Scientist: The starting design is a 78-residue minibinder against a DUF4856 domain-containing protein from Chitinophagaceae.

Target: MQRSTSMWTTCLLAVALLASCKKDSNPSTPSYNVPATYNFAPADSLKAKTILSMIGEMENLINTANSGATISASQLKGMYANTGSYFTDTTFSGTILQLNSSGISLQSLTTSSAQPFILSILDSIAANSASKVAAADGVAGVSERKTLLSANGIYWRQLFTKTMMGVVIGHLTTDVFLKDSLTVADNNAKAHAWDNAFFLWSVPANFPSNRVGVKYWGSYTSQIDSGLVKPVVNLTGVAANTTLLSAFTTGRAATGANDLVTAQKQAGIIINTFEKMETAAILHELNEAKGNLANGASAVVGNLSESLGFVQALKYNTQRNKVTDAQVAAIETMYGTNLYDVTPTQIDNIINVLSALYGWDSVKSYL

Starting binder: MSKLEKLMKALKKKYGFGEFGDEERAEELKKGLKKHPKLIEKLDPEDEEDVAFLVRLFFNIGRMDKFVEEYLKEKEEK

Modelled complex:
């Protein structure tokens, strides 16, 4: 009688436990090689790169308003849904990315509860881009810093980008690729899920020695880590580059070895790190807003808009486990309805509430 | 090339620009650094710690004055 021996090369049936004295010797060290960088036999990263390229093309269109372009709501919504052939083909490592024909829709990949909010941002961008007067409190337009602002001080491109980092990139990483996709039987599908999740972090495969093309969460893990360099004691579990790189490489190696327990543990670390990074990014942008108080309202509301976008990322994060819906709603309410009205005291209040919830009081001014 | 240009080149080499907005952030950092000539004088573009500090400023431009003051104090205590 012979049963599967994937833990045992070709041994007969057995309860493995009787033969496994080595289970006691090194339970935390895998029996397979874990590389120092994401240097696996390359799986196709086309899906992740296509998604990132689509977001990038939408950002580029939105930014044309900074030079006076009026932006079409139907074009933005067509790009978001991938209808109407609004994308431009691009090249990645000699491969043409055919965005329009990819079958990928950012709208369908958005956390479903957040789709109406994204659509409202796109409508507001289009409406506000028609303004041909300078931005001011109560007046939508382009600021002296060449940023399209709402009448309430929303920097639309930043709110869009930071919300998308949560409700598309974060959602795909934490709910789809490192959760639902790891429950399938097909190991090639699991490996593709790991590879897509890694490339959605938006760092190159040989990170950290190569940092060319770092974007989105790859940028923010570097930004947050950079704030914790001297004189600050490193935050355990917020040293995000090291934590994410280790979890991605270990989880991918575990998948290749059919070690689902390890892969799921590493996925959990990544999921928890994404929540921490969303919150750290909120604080980072609030600290930057305080630093810009002397540099004028457009700079301050720009940072507040980035912070508010990360509040959306945290709000719609279905894997969030450190703060409740009510606590996030209370944080969002503290920004008020007009960012021009936010005071340094209100900024400090937001920082202090979130810092207390995450245990970051000793480092909150360095995030 | 000026000292400031050497420092910005060292930053770009260390970080590897490619993100949308990096060039704008770099110009904003350069403008802010011009207000801190004492820092420019004391930084060494070949010193890994000094280049790491430039990365910190690059990402934390709103807090530049605070971080520059702290860093210069640390260097003077050496």
């Amino acid at each position: 009688m012979q049963r599967s021996t994937s833990m045992w090369t070709t041994c007969l049936l057995a309860v493995a436990l009787l033969a496994s004295c080595k289970k006691d010797s090194n339970p935390s060290t895998p029996s397979y090689n874990v590389p120092a960088t994401y240097n696996f036999a390359p799986a196709d990263s086309l899906k992740a790169k296509t998604i990132l390229s689509m977001i990038g093309e939408m950002e580029n269109l939105i930014n044309t308003a900074n030079s006076g372009a009026t932006i079409s709501a139907s074009q933005l919504k067509g790009m978001y849904a991938n209808t109407g052939s609004y994308f431009t083909d691009t090249t990645f490592s000699g491969t043409i990315l055919q965005l329009n024909s990819s079958g990928i829709s950012l709208q369908s990949l958005t956390t479903s509860s957040a789709q109406p909010f994204i659509l409202s941002i796109l409508d507001s961008i289009a409406a506000n881009s028609a303004s041909k007067v300078a931005a001011a409190d109560g007046v939508a337009g382009v600021s002296e810093r060449k940023t399209l602002l709402s009448a309430n001080g929303i920097y639309w491109r930043q709110l869009f980008t930071k919300t998308m980092m949560g409700v598309v990139i974060g959602h795909l990483t934490t709910d789809v690729f490192l959760k639902d996709s790891l429950t399938v039987a097909d190991n090639n599908a699991k490996a593709h899920a790991w590879d897509n999740a890694f490339f959605l972090w938006s760092v190159p495969a040989n990170f950290p020695s190569n940092r060319v093309g770092v974007k989105y969460w790859g940028s923010y893990t570097s930004q947050i880590d950079s704030g914790l360099v001297k004189p600050v004691v490193n935050l355990t579990g917020v040293a995000a580059n090291t934590t994410l790189l280790s979890a991605f490489t270990t989880g991918r190696a575990a998948t290749g070895a059919n070690d689902l327990v390890t892969a799921q543990k590493q996925a959990g670390i990544i999921i928890n790190t994404f929540e921490k990074m969303e919150t750290a990014a909120i604080l980072h942008e609030l600290n930057e807003a305080k630093g810009n108080l002397a540099n004028g309202a457009s700079a301050v509301v720009g940072n507040l808009s980035e912070s508010l976008g990360f509040v959306q990322a945290l709000k719609y994060n279905t894997q969030r486990n450190k703060v409740t819906d009510a606590q996030v709603a209370a944080i969002e309410t503290m920004y008020g309805t007009n960012l021009y009205d936010v005071t340094p005291t209100q900024i400090d209040n937001i920082i202090n509430v979130l810092s207390a919830l995450y245990g970051w009081d000793s480092v909150k001014s360095y995030l | 090339m000026s000292k400031l240009e050497k420092l910005m080149k060292a930053l770009k080499k260390k970080y590897g620009f490619g993100e949308f907005g990096d060039e704008e952030r770099a110009e904003e950092l350069k403008k802010g650094l011009k207000k801190h000539p004492k820092l420019i004088e004391k930084l060494d573009p070949e010193d890994e710690e000094d280049v790491a500090f430039l990365v910190r400023l690059f990402f934390n431009i709103g807090r530049m004055d605070k971080f520059v003051e702290e860093y210069l104090k640390e260097k003077e205590e050496k």

How does it sit on the target?

Colleague: Every structure and outcome here is computed, and none is measured. Most contacts come from the binder loop after helix 4. The backbones of I61 and G62 hydrogen-bond to target E288. Binder R63 forms a salt bridge with that glutamate, lies against target N287, and hydrogen-bonds to target H284 and the backbones of S365 and L367. Nearby, binder F59 rests on target Q223, and binder N60 hydrogen-bonds to target S226. Farther off, binder E19 and E28 reach target S219 and R145, respectively.

Scientist: Let's call the best design so far the reference and make each mutation on it. What happens with E to Q at position 70?

Colleague: Predicted affinity decreases. Binder E70, in helix 5, only grazes target Y366, and glutamine finds no lasting contact. The mutation removes a negative charge, but so faint a contact does not explain the loss. The starting design remains the reference.

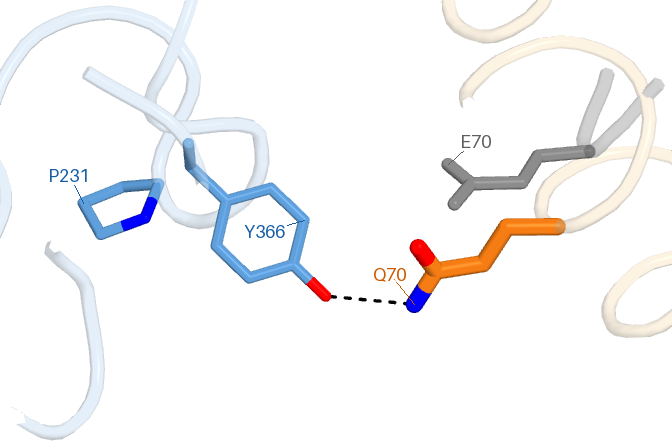
E to Q at position 70 is shown with target P231 and Y366, with the old side chain gray, the new one orange and target residues blue. The close-ups each come from a single predicted structure, whose polar contacts are dashed; the discussion ignores those that don't recur across predictions.

Scientist: And G to E at position 62?

Colleague: The modelled interaction gets much weaker, so glycine stays. Its backbone hydrogen-bonds to target E288, whereas the mutant cannot be placed reliably on the target. A plausible reading is that glutamate brings both bulk and a repelling charge next to E288.

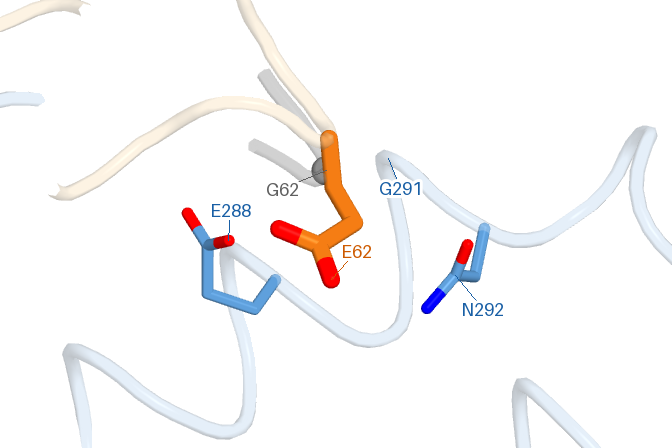
G to E at position 62 appears beside target E288, G291 and N292.

Scientist: What about its neighbour, R to N at position 63?

Colleague: Predicted affinity is about the same, and the reference keeps arginine. Asparagine gives up the salt bridge and the bonds to target H284, S365 and L367, but hydrogen-bonds to E288 and the backbone of N287. Binder R56 also settles against target K230. These replacements may compensate, which suggests that a positive charge is not essential here.

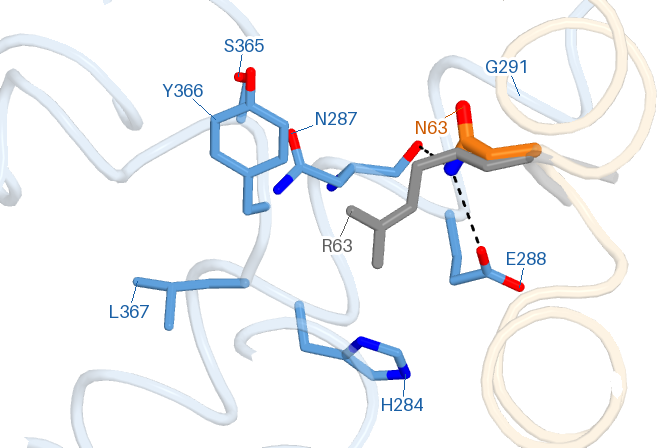
R to N at position 63 is drawn among target H284, N287, E288, S365 and L367.

Scientist: Suppose a trial combines R to M at position 63 with E to D at position 70.

Colleague: That is a far poorer predicted binder, and neither mutation is kept. No trustworthy bound arrangement emerges. Methionine cannot reproduce arginine's polar bonds around target E288, while aspartate shortens a side chain that only brushes target Y366. Position 63 seems the likelier cause, but this trial cannot separate them.

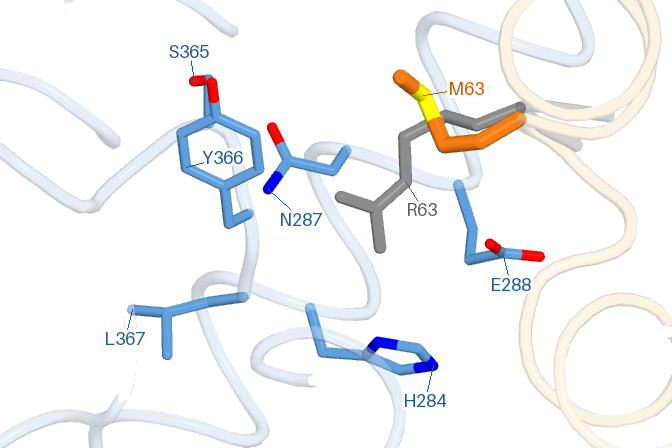
R to M at position 63 is shown with target H284, N287, E288, S365 and L367.

Scientist: How does R to G at position 63 fare, alone?

Colleague: It underperforms by a wide margin in silico, so arginine stays. Glycine removes the side chain that reaches target E288 and its surroundings, and the binder's placement becomes uncertain. Since asparagine is tolerated, the position probably needs a side chain that can hydrogen-bond. Glycine may also loosen the loop.

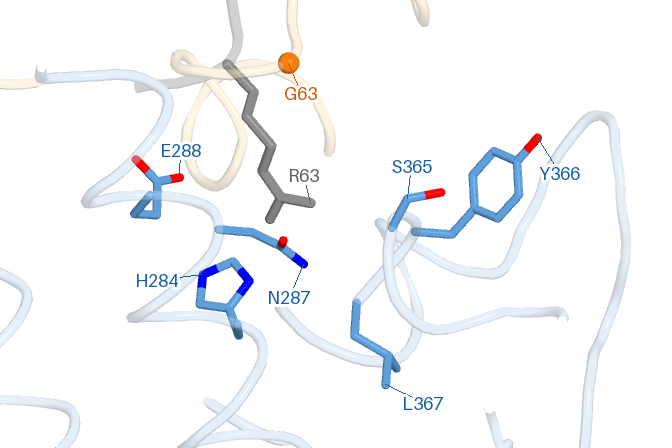
R to G at position 63 appears with target H284, N287, E288, S365 and L367.

Scientist: What comes of F to Y at position 20 together with R to Y at position 56?

Colleague: Predicted affinity increases greatly, and the double mutant becomes the reference. In helix 4, binder R56 only skims the target around S226 to K230 and Y366. Y56 lies against target S226 and G227 and hydrogen-bonds to the backbone of Y366. In the loop after helix 1, binder F20 just brushes target K215, whereas Y20 rests on the target's N63.

Elsewhere, the backbone of binder Y15 gains a hydrogen bond to target R211, binder N60 bonds to target H284, and binder F67 meets target Y366. Tyrosine plausibly suits position 56 because its ring can cover small residues while its hydroxyl reaches backbone, but neither mutation can be credited alone.

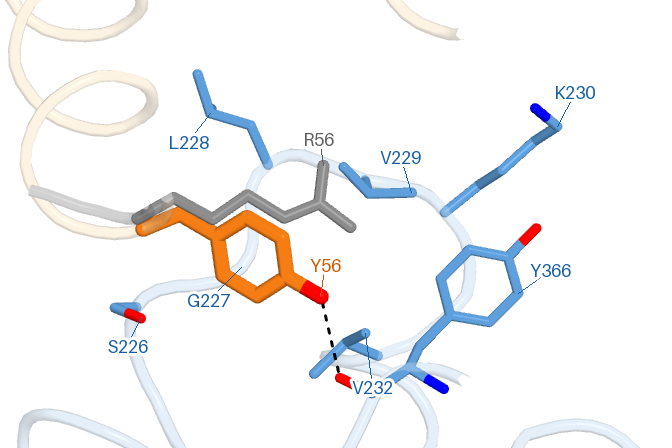
R to Y at position 56 is drawn with target S226, G227, V229, K230 and Y366.

Scientist: And K to W at position 14?

Colleague: This is a better predicted binder, and it is carried forward. The helix 1 residue keeps its backbone hydrogen bond to target R211, and the new ring leans on R211 and S226. Binder G16 and G18 gain backbone-to-backbone bonds with target G213 and V214. Binder Y15 trades its bond to target R211 for contact with S219, and binder R63 loses its bond to target H284. The broad indole probably helps seat the following loop against the target.

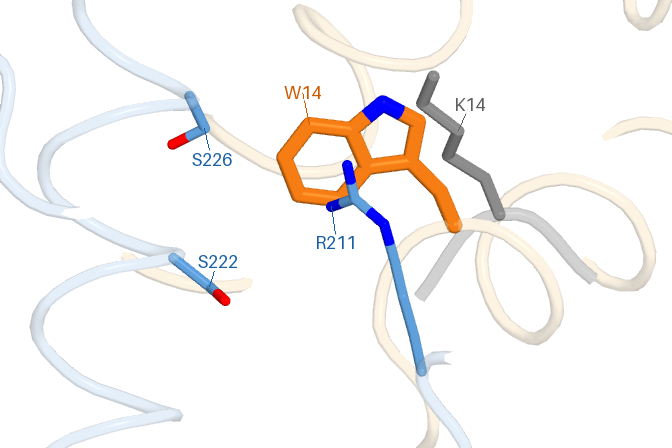
K to W at position 14 is shown beside target R211, S222 and S226.

Scientist: What does N to S at position 60 do?

Colleague: The modelled interaction is essentially unchanged, and asparagine stays. Its hydrogen bond to target H284 gives way to serine's glancing contact with H284 and E288, and binder E74 leaves target P231. That hydrogen bond apparently contributes little.

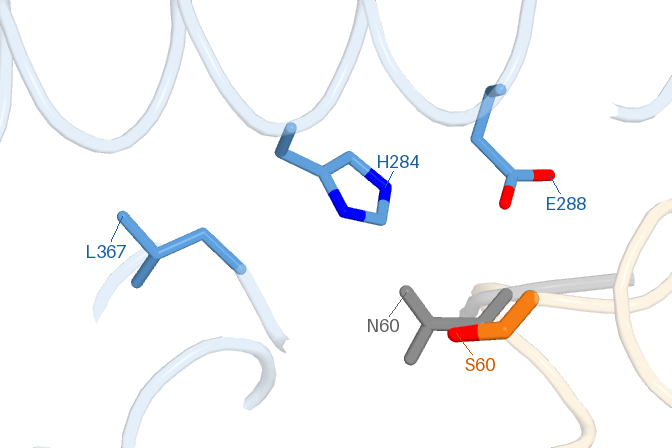
N to S at position 60 appears with target H284, E288 and L367.

Scientist: And N to Q at position 60?

Colleague: It underperforms the reference in silico and is dropped. The longer amide bonds to the backbones of target Y366 and L367 instead of to H284, and binder Y71 loses contact with target V232. Since the shorter serine is tolerated, the extra reach may shift the loop and helix 5 unfavorably.

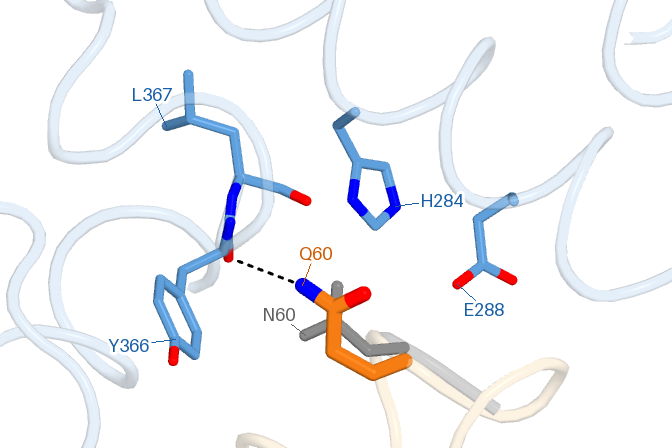
N to Q at position 60 is drawn with target H284, E288, Y366 and L367.

Scientist: How about G to S at position 62?

Colleague: The modelled interaction gets stronger, making this the reference. Serine retains the backbone hydrogen bond to target E288, adds bonds to that residue's side chain and backbone, and nestles against E288, G291 and N292. Unlike glutamate, it is small and uncharged, and seems to supply a hydrogen-bond donor without crowding the loop.

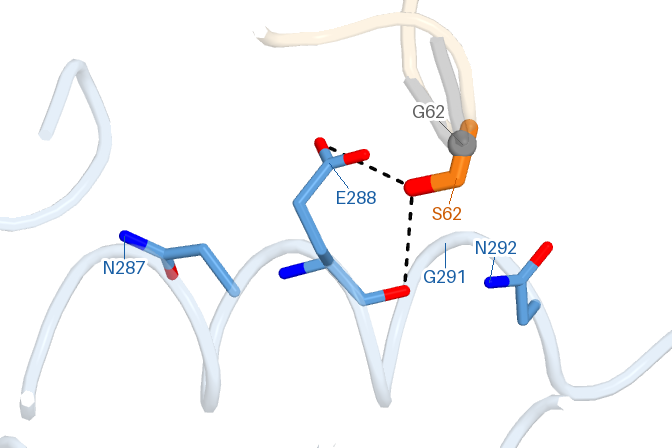
G to S at position 62 is shown among target N287, E288, G291 and N292.

Scientist: What follows from S to I at position 62?

Colleague: Predicted affinity decreases, so serine is retained. Isoleucine still touches target E288, G291 and N292, but the position's hydrogen bonds vanish. So do those from binder N60 to target H284 and from the binder's I61 backbone to target E288, although binder Y15 gains contact with target S222. A branched, nonpolar side chain probably disrupts this polar fit.

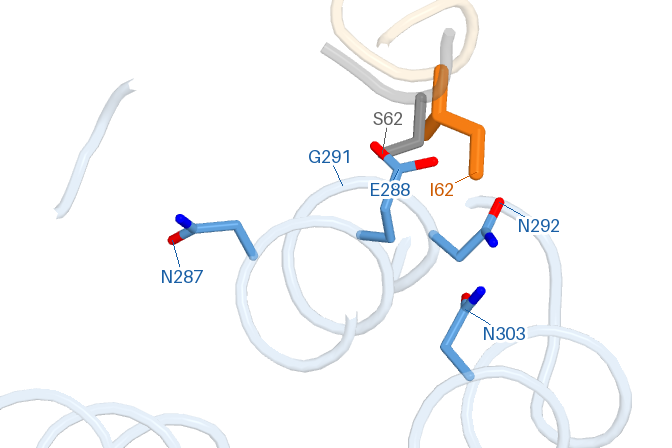
S to I at position 62 appears beside target N287, E288, G291 and N292.

Scientist: And D to Q at position 50?

Colleague: It performs about equally in silico, and the reference stands. Neither side chain at this helix 4 position holds a contact with the target, which may be why the swap matters so little. Binder E70 comes to rest on target V232 without evident benefit.

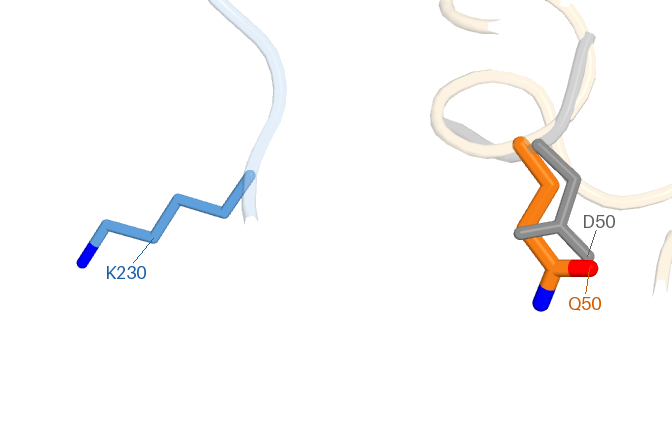
D to Q at position 50 is drawn with target K230.

Scientist: What about E to T at position 19?

Colleague: Predicted affinity holds roughly steady, and glutamate stays. This loop residue lies along target K215 and S219 and hydrogen-bonds to the backbone of Y216, while threonine only grazes those residues and V214. The contacts do not explain the tolerance, though neighbouring backbone bonds may hold the loop in place.

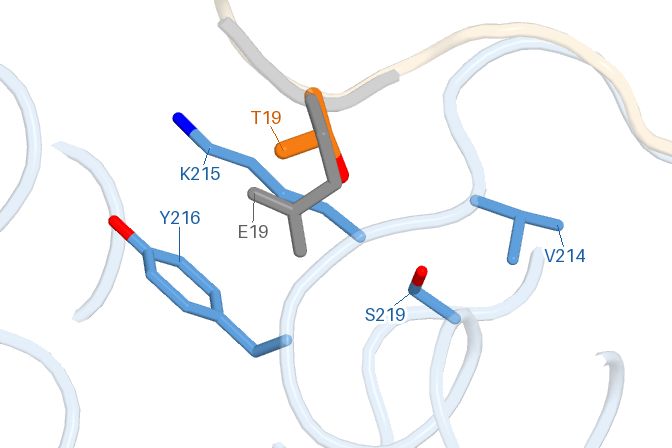
E to T at position 19 is shown with target V214, K215, Y216 and S219.

Scientist: Which design comes out best overall?

Colleague: The one carrying K to W at position 14, F to Y at position 20, R to Y at position 56 and G to S at position 62. It is a far better predicted binder than the start, with a confidently modelled interface.

Final binder: MSKLEKLMKALKKWYGFGEYGDEERAEELKKGLKKHPKLIEKLDPEDEEDVAFLVYLFFNISRMDKFVEEYLKEKEEK

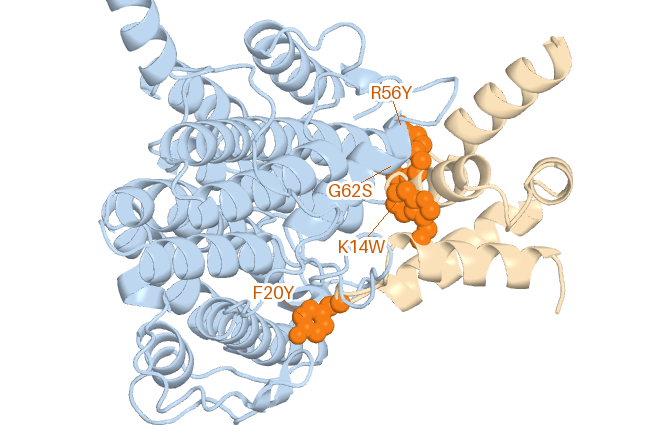
The whole final complex shows the target in pale blue and the binder in pale orange, with side chains that differ from the start as orange spheres.

Scientist: So what does this target want from a binder?

Colleague: The predictions favor aromatic side chains around target R211 and Q223 to G227: binder W14, F59 and Y56, although Y56's benefit is only seen together with Y20. Beside them, binder G16 and G18 pair with the target's backbone, and helix 5 covers target P231 and Y366.

Around target E288, they favor a close-fitting polar loop, with a small hydrogen-bond donor such as serine at binder position 62, arginine or asparagine at 63, and a short polar residue at 60. Positions 19 and 50 tolerate the mutations tried. The predictions argue against glutamate or isoleucine at 62, glycine at 63, methionine at 63 paired with aspartate at 70, and glutamine at 60 or 70.